Biochemist: Our starting design is a nanobody against RsmD, the 16S rRNA (guanine(966)-N(2))-methyltransferase of an uncultured Campylobacter.

Target: MKLFASINNGKFKGKKLLLPNLNTTRSTKSIVRDCVFNTLQNEIKNCVFIECFGGSALMAISALSNYAKQAYAIELDKKAYEIANKNALSINDGNIKILHGDCFLILPTLLESKEENLILYLDPPFDLRKGFDDIYEKIYNFLASINTNNIKGFVLEHYSKHKSPNKINTFNKVKFKNFGKTSLSFYFS

Starting nanobody: QVQLVESGGGLVQAGGSLRLSCAASGYTSGIFAMGWYRQAPGKERELVAGIYIVRGRTYYADSVKGRFTISRDNAKNTVYLQMNSLKPEDTAVYYCAAELYSSRSFDYWGQGTQVTVSS

Predicted structure:
């Protein structure tokens, strides 16, 4: 069975995107997507939007639909990358790029580019590995280690029982929304 | 491309102390976490203590909690394990390990240093 999600708003409203049907991949629900872009509003316009852990590139394409200047999606899994690339091609817009690789290796190269007004979207898989090897700690340590001069803010989509920090690097958590099992934390400087 | 060099092992009487050091070199900017594993004869390796390099949070196995302290000196790319109130059960080869941001586990290991606690 093929799974689809529709773009809710903007220049690609109504476009259906194919979703990966993988055990480790999930799609962002329509209500969560609406919250992200309603919260970001004017900040999304003319930004460079980077979807880490990209899946189908649903968030990256949605950002472009809401008038981001440029969108990227970074996806490690080859099958999910291929789906994301098909979705990006179906949009027929030169302002989206799908990158196959590890977000922790690729994101620094994007941050060192001349791009400005970056907004990061981080939706790691709900990997319930216990103990020391926690994906959220890896993300927090990574974000704490980078230069943030060209980054306007970031959004973390996370498991609701996970308590996101109030401050990471130069960014403060300015908004939190709970949707049941999934929550959003918004960080701006 | 990360190298880890341990030091500080040796023989000590029960109740005594030792301080292990692990110096990292090479691609150290990619290191997310470092830790100490130990392996006693006939046993599997177990994570004893760990530390996140940037945020500094620590982990301890229950068997060493309150007796061992892990710390870091980021300027020297070195992690320490202060082992106090040592028991014969702490006798093992101690291995330093590192995990990169791009790794899914601790993929880099030192050669190990012997700690022997006599009764």
């Amino acid at each position: 069975m093929k799974l689809f999600a529709s773009i809710n708003n903007g220049k690609f409203k109504g476009k259906k995107l194919l979703l990966p049907n993988l055990n480790t991949t999930r799609s962002t629900k329509s209500i969560v997507r609406d919250c992200v872009f309603n919260t970001l509003q004017n900040e999304i316009k003319n930004c460079v939007f980077i979807e880490c852990f990209g899946g189908s590139a649903l968030m990256a394409i949605s950002a472009l639909s809401n008038y981001a200047k440029q969108a990227y999606a970074i996806e490690l899994d080859k099958k999910a990358y291929e789906i994301a690339n098909k979705n990006a091609l179906s949009i027929n817009d030169g302002n989206i790029k799908i990158l196959h690789g590890d977000c922790f290796l690729i994101l620094p190269t994007l941050l060192e580019s001349k791009e400005e007004n970056l907004i990061l979207y981080l939706d790691p898989p709900f990997d319930l590995r216990k103990g020391f090897d926690d994906i959220y700690e890896k993300i927090y340590n990574f974000l704490a280690s980078i230069n943030t001069n060209n980054i306007k803010g970031f959004v973390l989509e996370h498991y609701s029982k996970h308590k996101s920090p109030n401050k990471i690097n130069t960014f403060n958590k300015v908004k939190f929304k709970n949707f049941g099992k999934t929550s959003l934390s918004f960080y701006f400087s | 491309q990360v190298q880890l060099v341990e030091s500080g092992g040796g023989l000590v009487q029960a109740g005594g102390s030792l301080r292990l050091s692990c110096a990292a070199s090479g691609y150290t900017s990619g290191i997310f976490a470092m830790g100490w594993y130990r392996q006693a004869p006939g046993k599997e390796r177990e994570l004893v203590a760990g530390i996140y390099i940037v945020r500094g949070r620590t982990y301890y196995a229950d068997s060493v909690k309150g007796r061992f302290t892990i710390s870091r000196d980021n300027a020297k790319n070195t992690v320490y394990l202060q082992m106090n109130s040592l028991k014969p059960e702490d006798t093992a080869v101690y291995y330093c390990a590192a995990e990169l941001y791009s790794s899914r586990s601790f993929d880099y290991w030192g050669q190990g240093t012997q700690v022997t606690v006599s009764s």

How does it sit?

Structural biologist: All structures and outcomes here are computed from modelled interfaces, not measured, and numbering runs sequentially along each chain. The nanobody covers the target's helical stretch from E137 to S145 and the neighbouring loop residue F132. In CDR2, Y52 hydrogen-bonds to the backbone of F132, while R55 and R57 form salt bridges with E137. CDR1's F32 lies against the helix, and CDR3's Y101 nestles among the target's F104, K138, N141 and F142. Mutations always refer to the nanobody, and the best design so far is the reference.

Biochemist: What does the first step do, with Y27W in CDR1 and Y52H, R55Y and R57N in CDR2?

Structural biologist: It ranks far worse, with no reliable pose. Both salt bridges to the target's E137 become impossible, and histidine may not reach the backbone as Y52 does. With four mutations together, the cause stays uncertain.

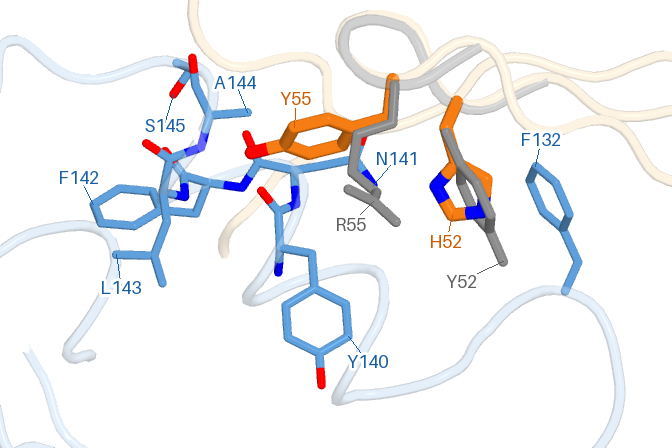
R55Y and Y52H overlaid on the reference pose near target F132, Y140 and N141, with old side chains gray, new ones orange and target residues blue. In every panel, a dashed line is a polar contact in that particular model; the discussion ignores those that don't recur across predictions.

Biochemist: And R55W, with E99Q, L100W and F106Y in CDR3?

Structural biologist: Predicted affinity falls sharply, and the model cannot place the nanobody confidently. Tryptophan cannot replace R55's charge against the target's E137, and neutralizing E99 removes a salt bridge to K138. Either loss could contribute.

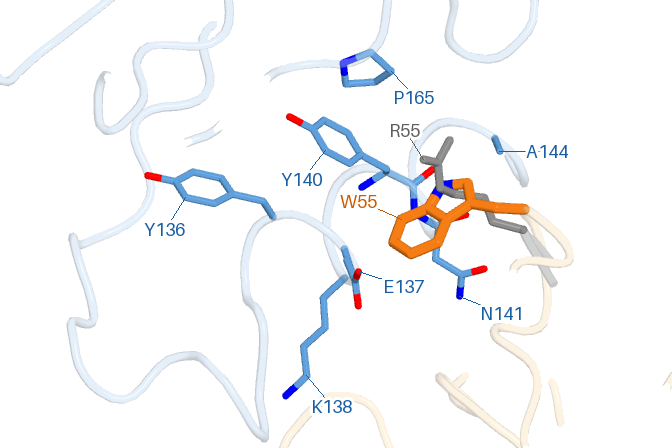
R55W beside target E137, Y140 and N141.

Biochemist: What about I53L, R57K and Y101F?

Structural biologist: The predicted effect is positive, making this the reference. K57 keeps the salt bridge to the target's E137, and L53 stays peripheral. F101 gives up a hydrogen bond to N141's backbone but retains the ring's packing, so the hydroxyl seems dispensable. The contacts don't explain the gain itself.

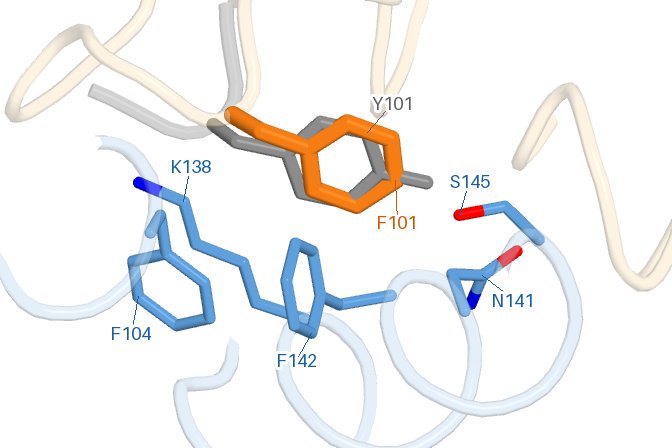
Y101F among target F104, K138, N141 and F142.

Biochemist: Next, F32Y and M34T in CDR1?

Structural biologist: The pair outperforms in silico and is carried forward. Y32 still rests on the target's K138 and N141, though no longer on E137, and T34 only grazes F132, as methionine did. No new contact accounts for the improvement.

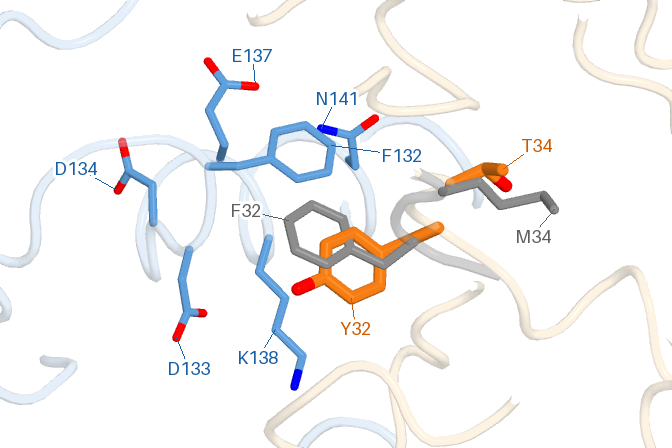
F32Y and M34T near target F132, K138 and N141.

Biochemist: How do Y32L, S103D and R104N fare?

Structural biologist: The ranking is essentially unchanged, so the reference stays. Leucine covers the same target residues as Y32, suggesting that a ring is optional there. D103 preserves a backbone hydrogen bond to K138, and N104 adds a hydrogen bond to that lysine without net benefit.

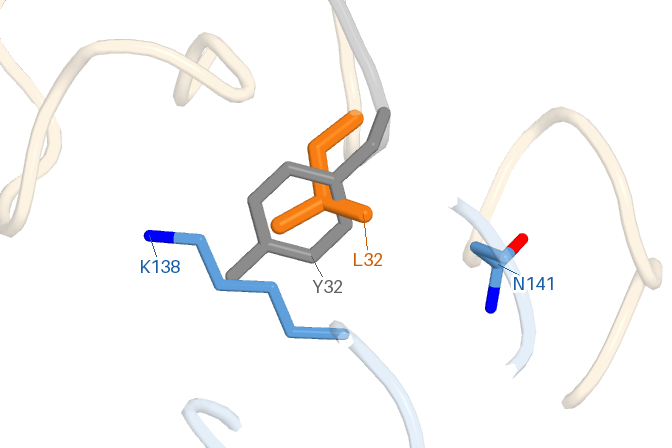
Y32L against target K138 and N141.

Biochemist: What happens with T34L, I51Y and R55Y?

Structural biologist: The modelled interaction gets much weaker, and its geometry is uncertain. Positions 34 and 51 hardly meet the target, whereas R55 pairs with E137 and lies along Y140, N141 and A144. Losing that long, charged side chain is a plausible cause.

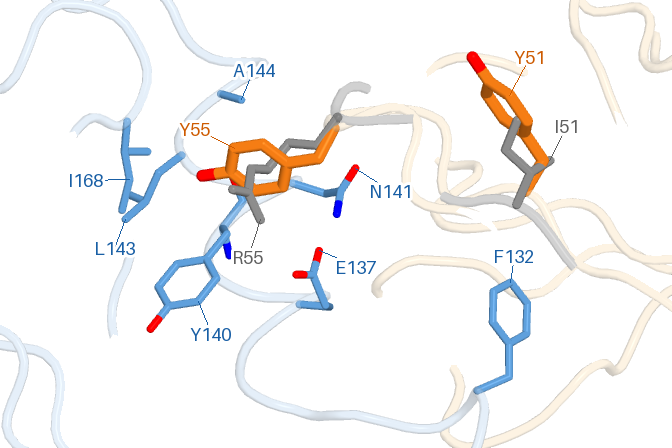
R55Y and I51Y overlaid on the reference pose near target F132, E137 and Y140.

Biochemist: And F101D with S102Q, in CDR3?

Structural biologist: They underperform badly in silico, leaving no dependable pose. Aspartate puts a charge where a ring packed against the target's F142, which is probably costly. Glutamine may also crowd L105, the target residue next to S102.

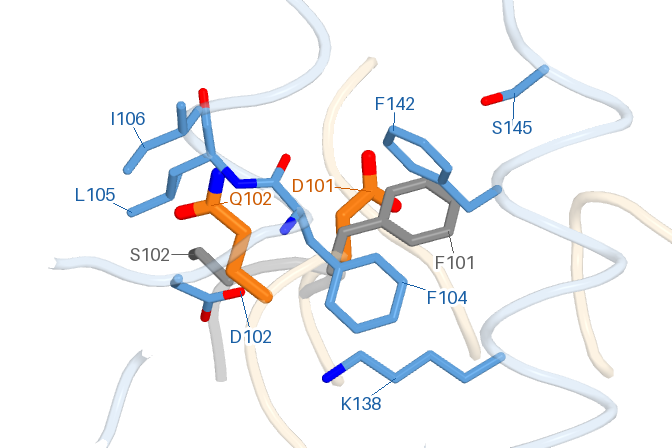
F101D and S102Q overlaid on the reference pose near target F104, L105 and F142.

Biochemist: Suppose the step is Y52F and F101S?

Structural biologist: That ranks far worse, without a convincing placement. F52 lacks the hydroxyl to bond with the backbone of target F132, and serine is too small to cover F142 as F101 does. Their effects can't be separated.

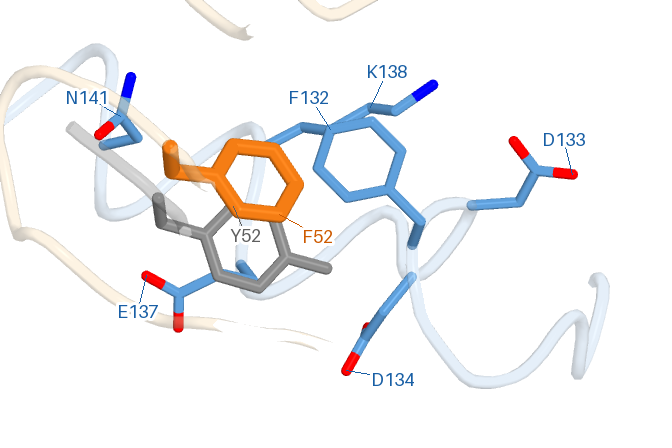
Y52F near target F132, E137 and N141.

Biochemist: What about Y52R, R55G and R104N?

Structural biologist: The predicted effect is strongly negative, and no arrangement is trustworthy. Y52's ring and R55's entire side chain disappear from the target's E137 and N141. R104N appeared in the neutral step, so I suspect the CDR2 mutations.

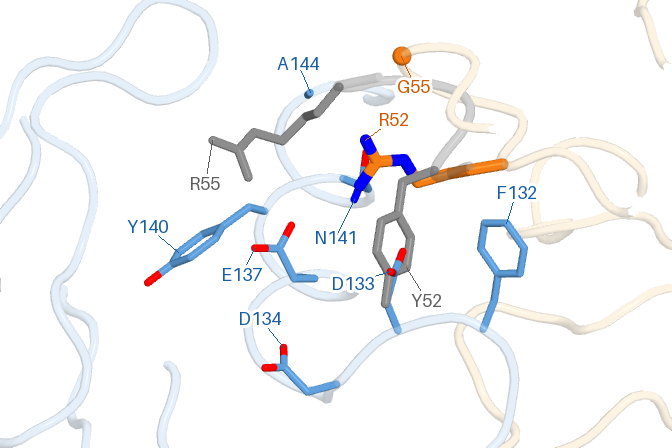
Y52R and R55G near target F132, E137 and N141.

Biochemist: How about G50I and K57R in CDR2?

Structural biologist: Predicted affinity falls steeply, with the pose unresolved. Arginine at 57 already paired with the target's E137 in the starting design, which points toward G50I. A branched side chain may not fit where glycine sits at the fringe of F132.

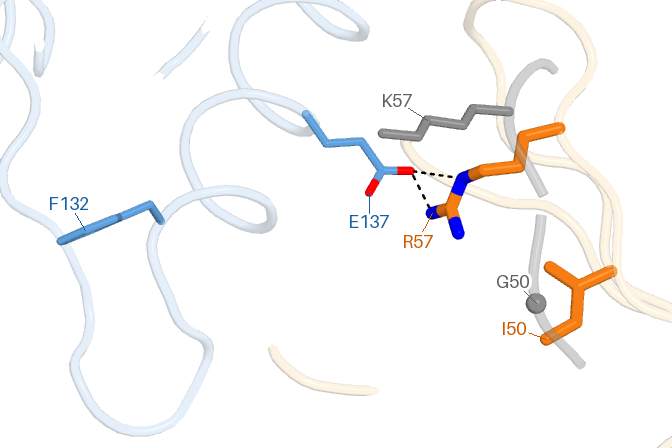
K57R and G50I beside target F132 and E137.

Biochemist: And Y32F, Y52F and E99Q together?

Structural biologist: They rank worse, though contacts remain readable. F32 packs like Y32, and Q99 relieves a like-charge approach to the target's D133. However, F52 loses the hydrogen bond to F132's backbone and its contact with N141, while the nanobody's Y59 comes off F132. I infer that Y52's hydroxyl helps seat CDR2.

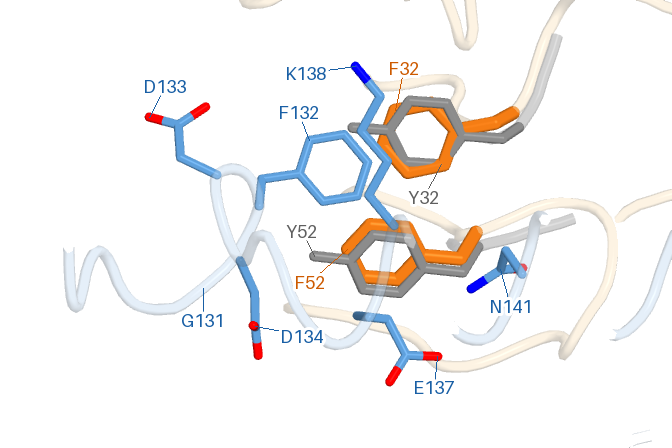
Y52F and Y32F near target F132, K138 and N141.

Biochemist: What do V54R and S102L do?

Structural biologist: They make the modelled interaction far weaker, with no clear docking mode. V54 fits against the target's N141, A144 and S145, and S102 against L105. Both replacements are larger, so crowding is possible at either site.

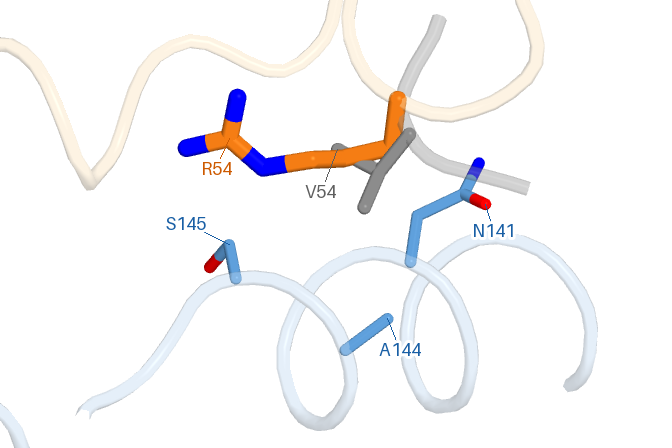
V54R beside target N141, A144 and S145.

Biochemist: Then Y52D, R55L and K57Y?

Structural biologist: This variant underperforms heavily in silico, and its position is in doubt. It removes both positive partners of the target's E137 and brings an aspartate alongside, probably turning attraction into repulsion.

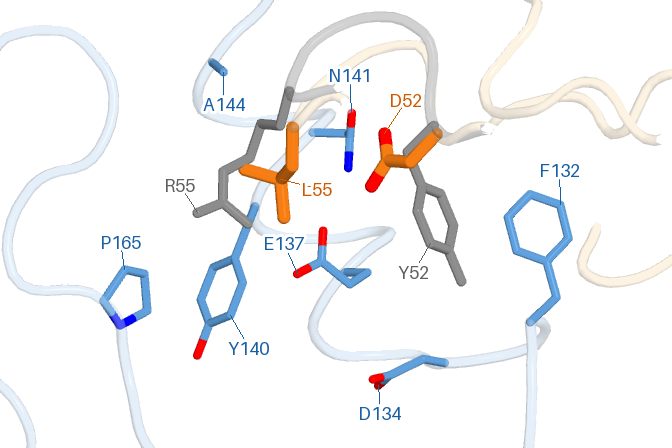
R55L and Y52D overlaid on the reference pose near target F132, D134 and E137.

Biochemist: What about Y52F, E99D and F101I?

Structural biologist: The ranking is far worse, with no credible pose. D99 stays acidic, but position 52 loses its hydrogen-bonding hydroxyl and 101 its ring. Isoleucine is hydrophobic, yet may lack the flat surface that suits the target's F142.

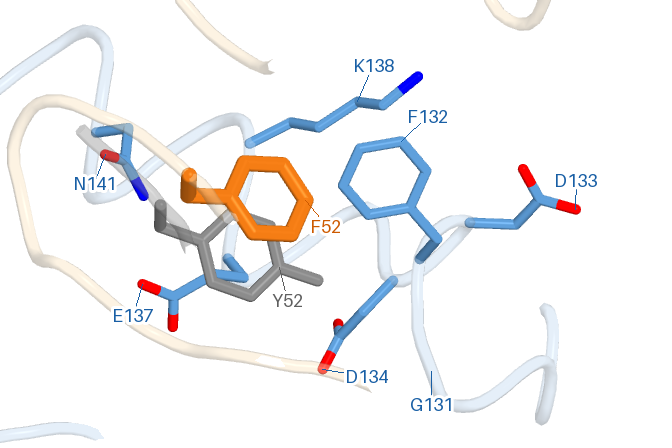
Y52F near target F132, D134 and E137.

Biochemist: And Y32F, I51V and F101Q?

Structural biologist: Predicted affinity falls a long way, despite new contacts. Q101 hydrogen-bonds to the target's K138 and N141, F32 reaches E137, V51 stays marginal, and the nanobody's R104 gains a salt bridge to target D102. Meanwhile, Y52 loses its hydrogen bond to F132, and V54 and R55 lose theirs to N141. The CDR3 gains apparently don't compensate for a loosened CDR2.

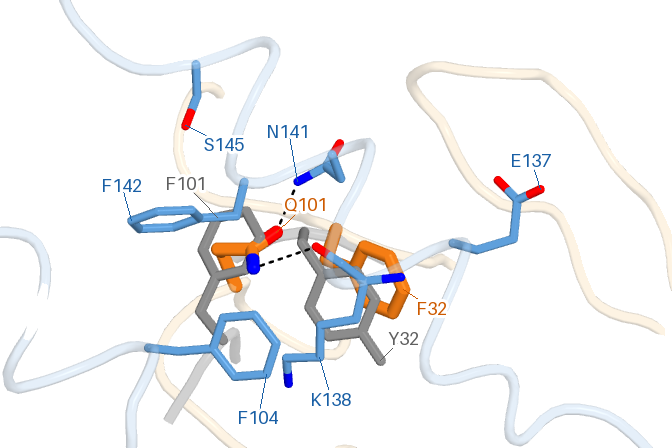
F101Q and Y32F near target F104, K138, N141 and F142.

Biochemist: How does a step with A33R, E99D, S102G and D107E fare?

Structural biologist: It ranks better and becomes the reference. R33 trades alanine's packing on the target's F132 for a salt bridge with D133, while the shorter D99 withdraws its like charge from that aspartate. G102 only skims the target, and E107 makes no lasting contact. F101 gains packing on K138, although Y52's packing on F132, Y59's on G131 and S103's bond to K138 are lost. Better charge matching is a reasonable explanation, but no mutation is isolated.

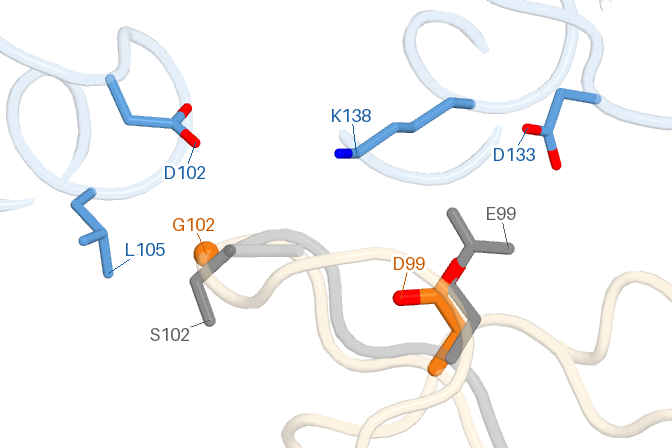
S102G and E99D near target D102, L105, D133 and K138.

Biochemist: What about Y32F, R33S, V54A and F101I?

Structural biologist: The predicted effect is very negative, with no well-defined complex. Serine cannot form the salt bridge to the target's D133, alanine offers less surface to N141 and A144, and position 101 again loses its ring. Any of these could matter.

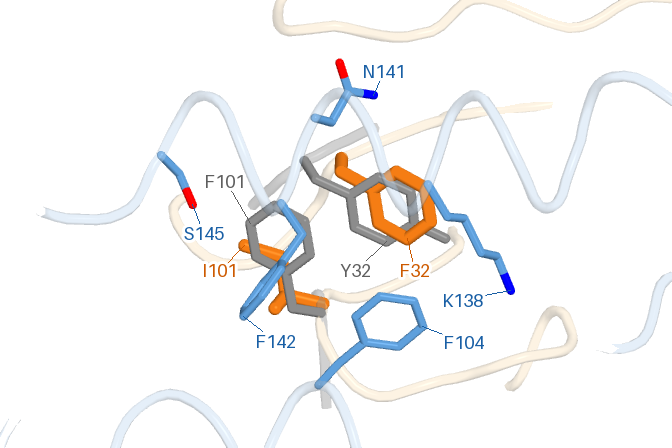
F101I and Y32F near target F104, K138 and F142.

Biochemist: Which design comes out best overall?

Structural biologist: The one carrying F32Y, A33R, M34T, I53L, R57K, E99D, Y101F, S102G and D107E. It ranks far better than the start, with a confidently predicted interface.

Final nanobody: QVQLVESGGGLVQAGGSLRLSCAASGYTSGIYRTGWYRQAPGKERELVAGIYLVRGKTYYADSVKGRFTISRDNAKNTVYLQMNSLKPEDTAVYYCAADLFGSRSFEYWGQGTQVTVSS

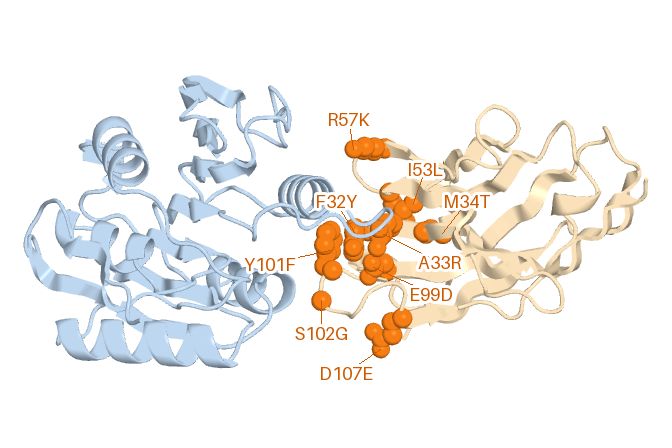
The final complex, with the target pale blue, the nanobody pale orange and side chains differing from the start as orange spheres.

Biochemist: So what does this target want from a binder?

Structural biologist: The predictions favor positive side chains facing its acidic residues: R33 against D133, R55 against E137, and K57 against D134 and beside E137. They favor tyrosine at 52, hydrogen-bonding to the backbone of target F132 and D134, and an aromatic ring at 101 among target F104, K138, N141 and F142. A compact V54 fits against N141 and A144, while the nanobody's Y59 and framework L47 cover F132. Position 32 appears more forgiving.

They disfavor replacing Y52 or R55, removing the ring at 101, and adding bulk at 50, 54 or 102. Those mutations always came in combinations, so each warning is an inference, but the broader pattern favors keeping CDR2's hydrogen bonds and salt bridges intact while adjusting the residues around them.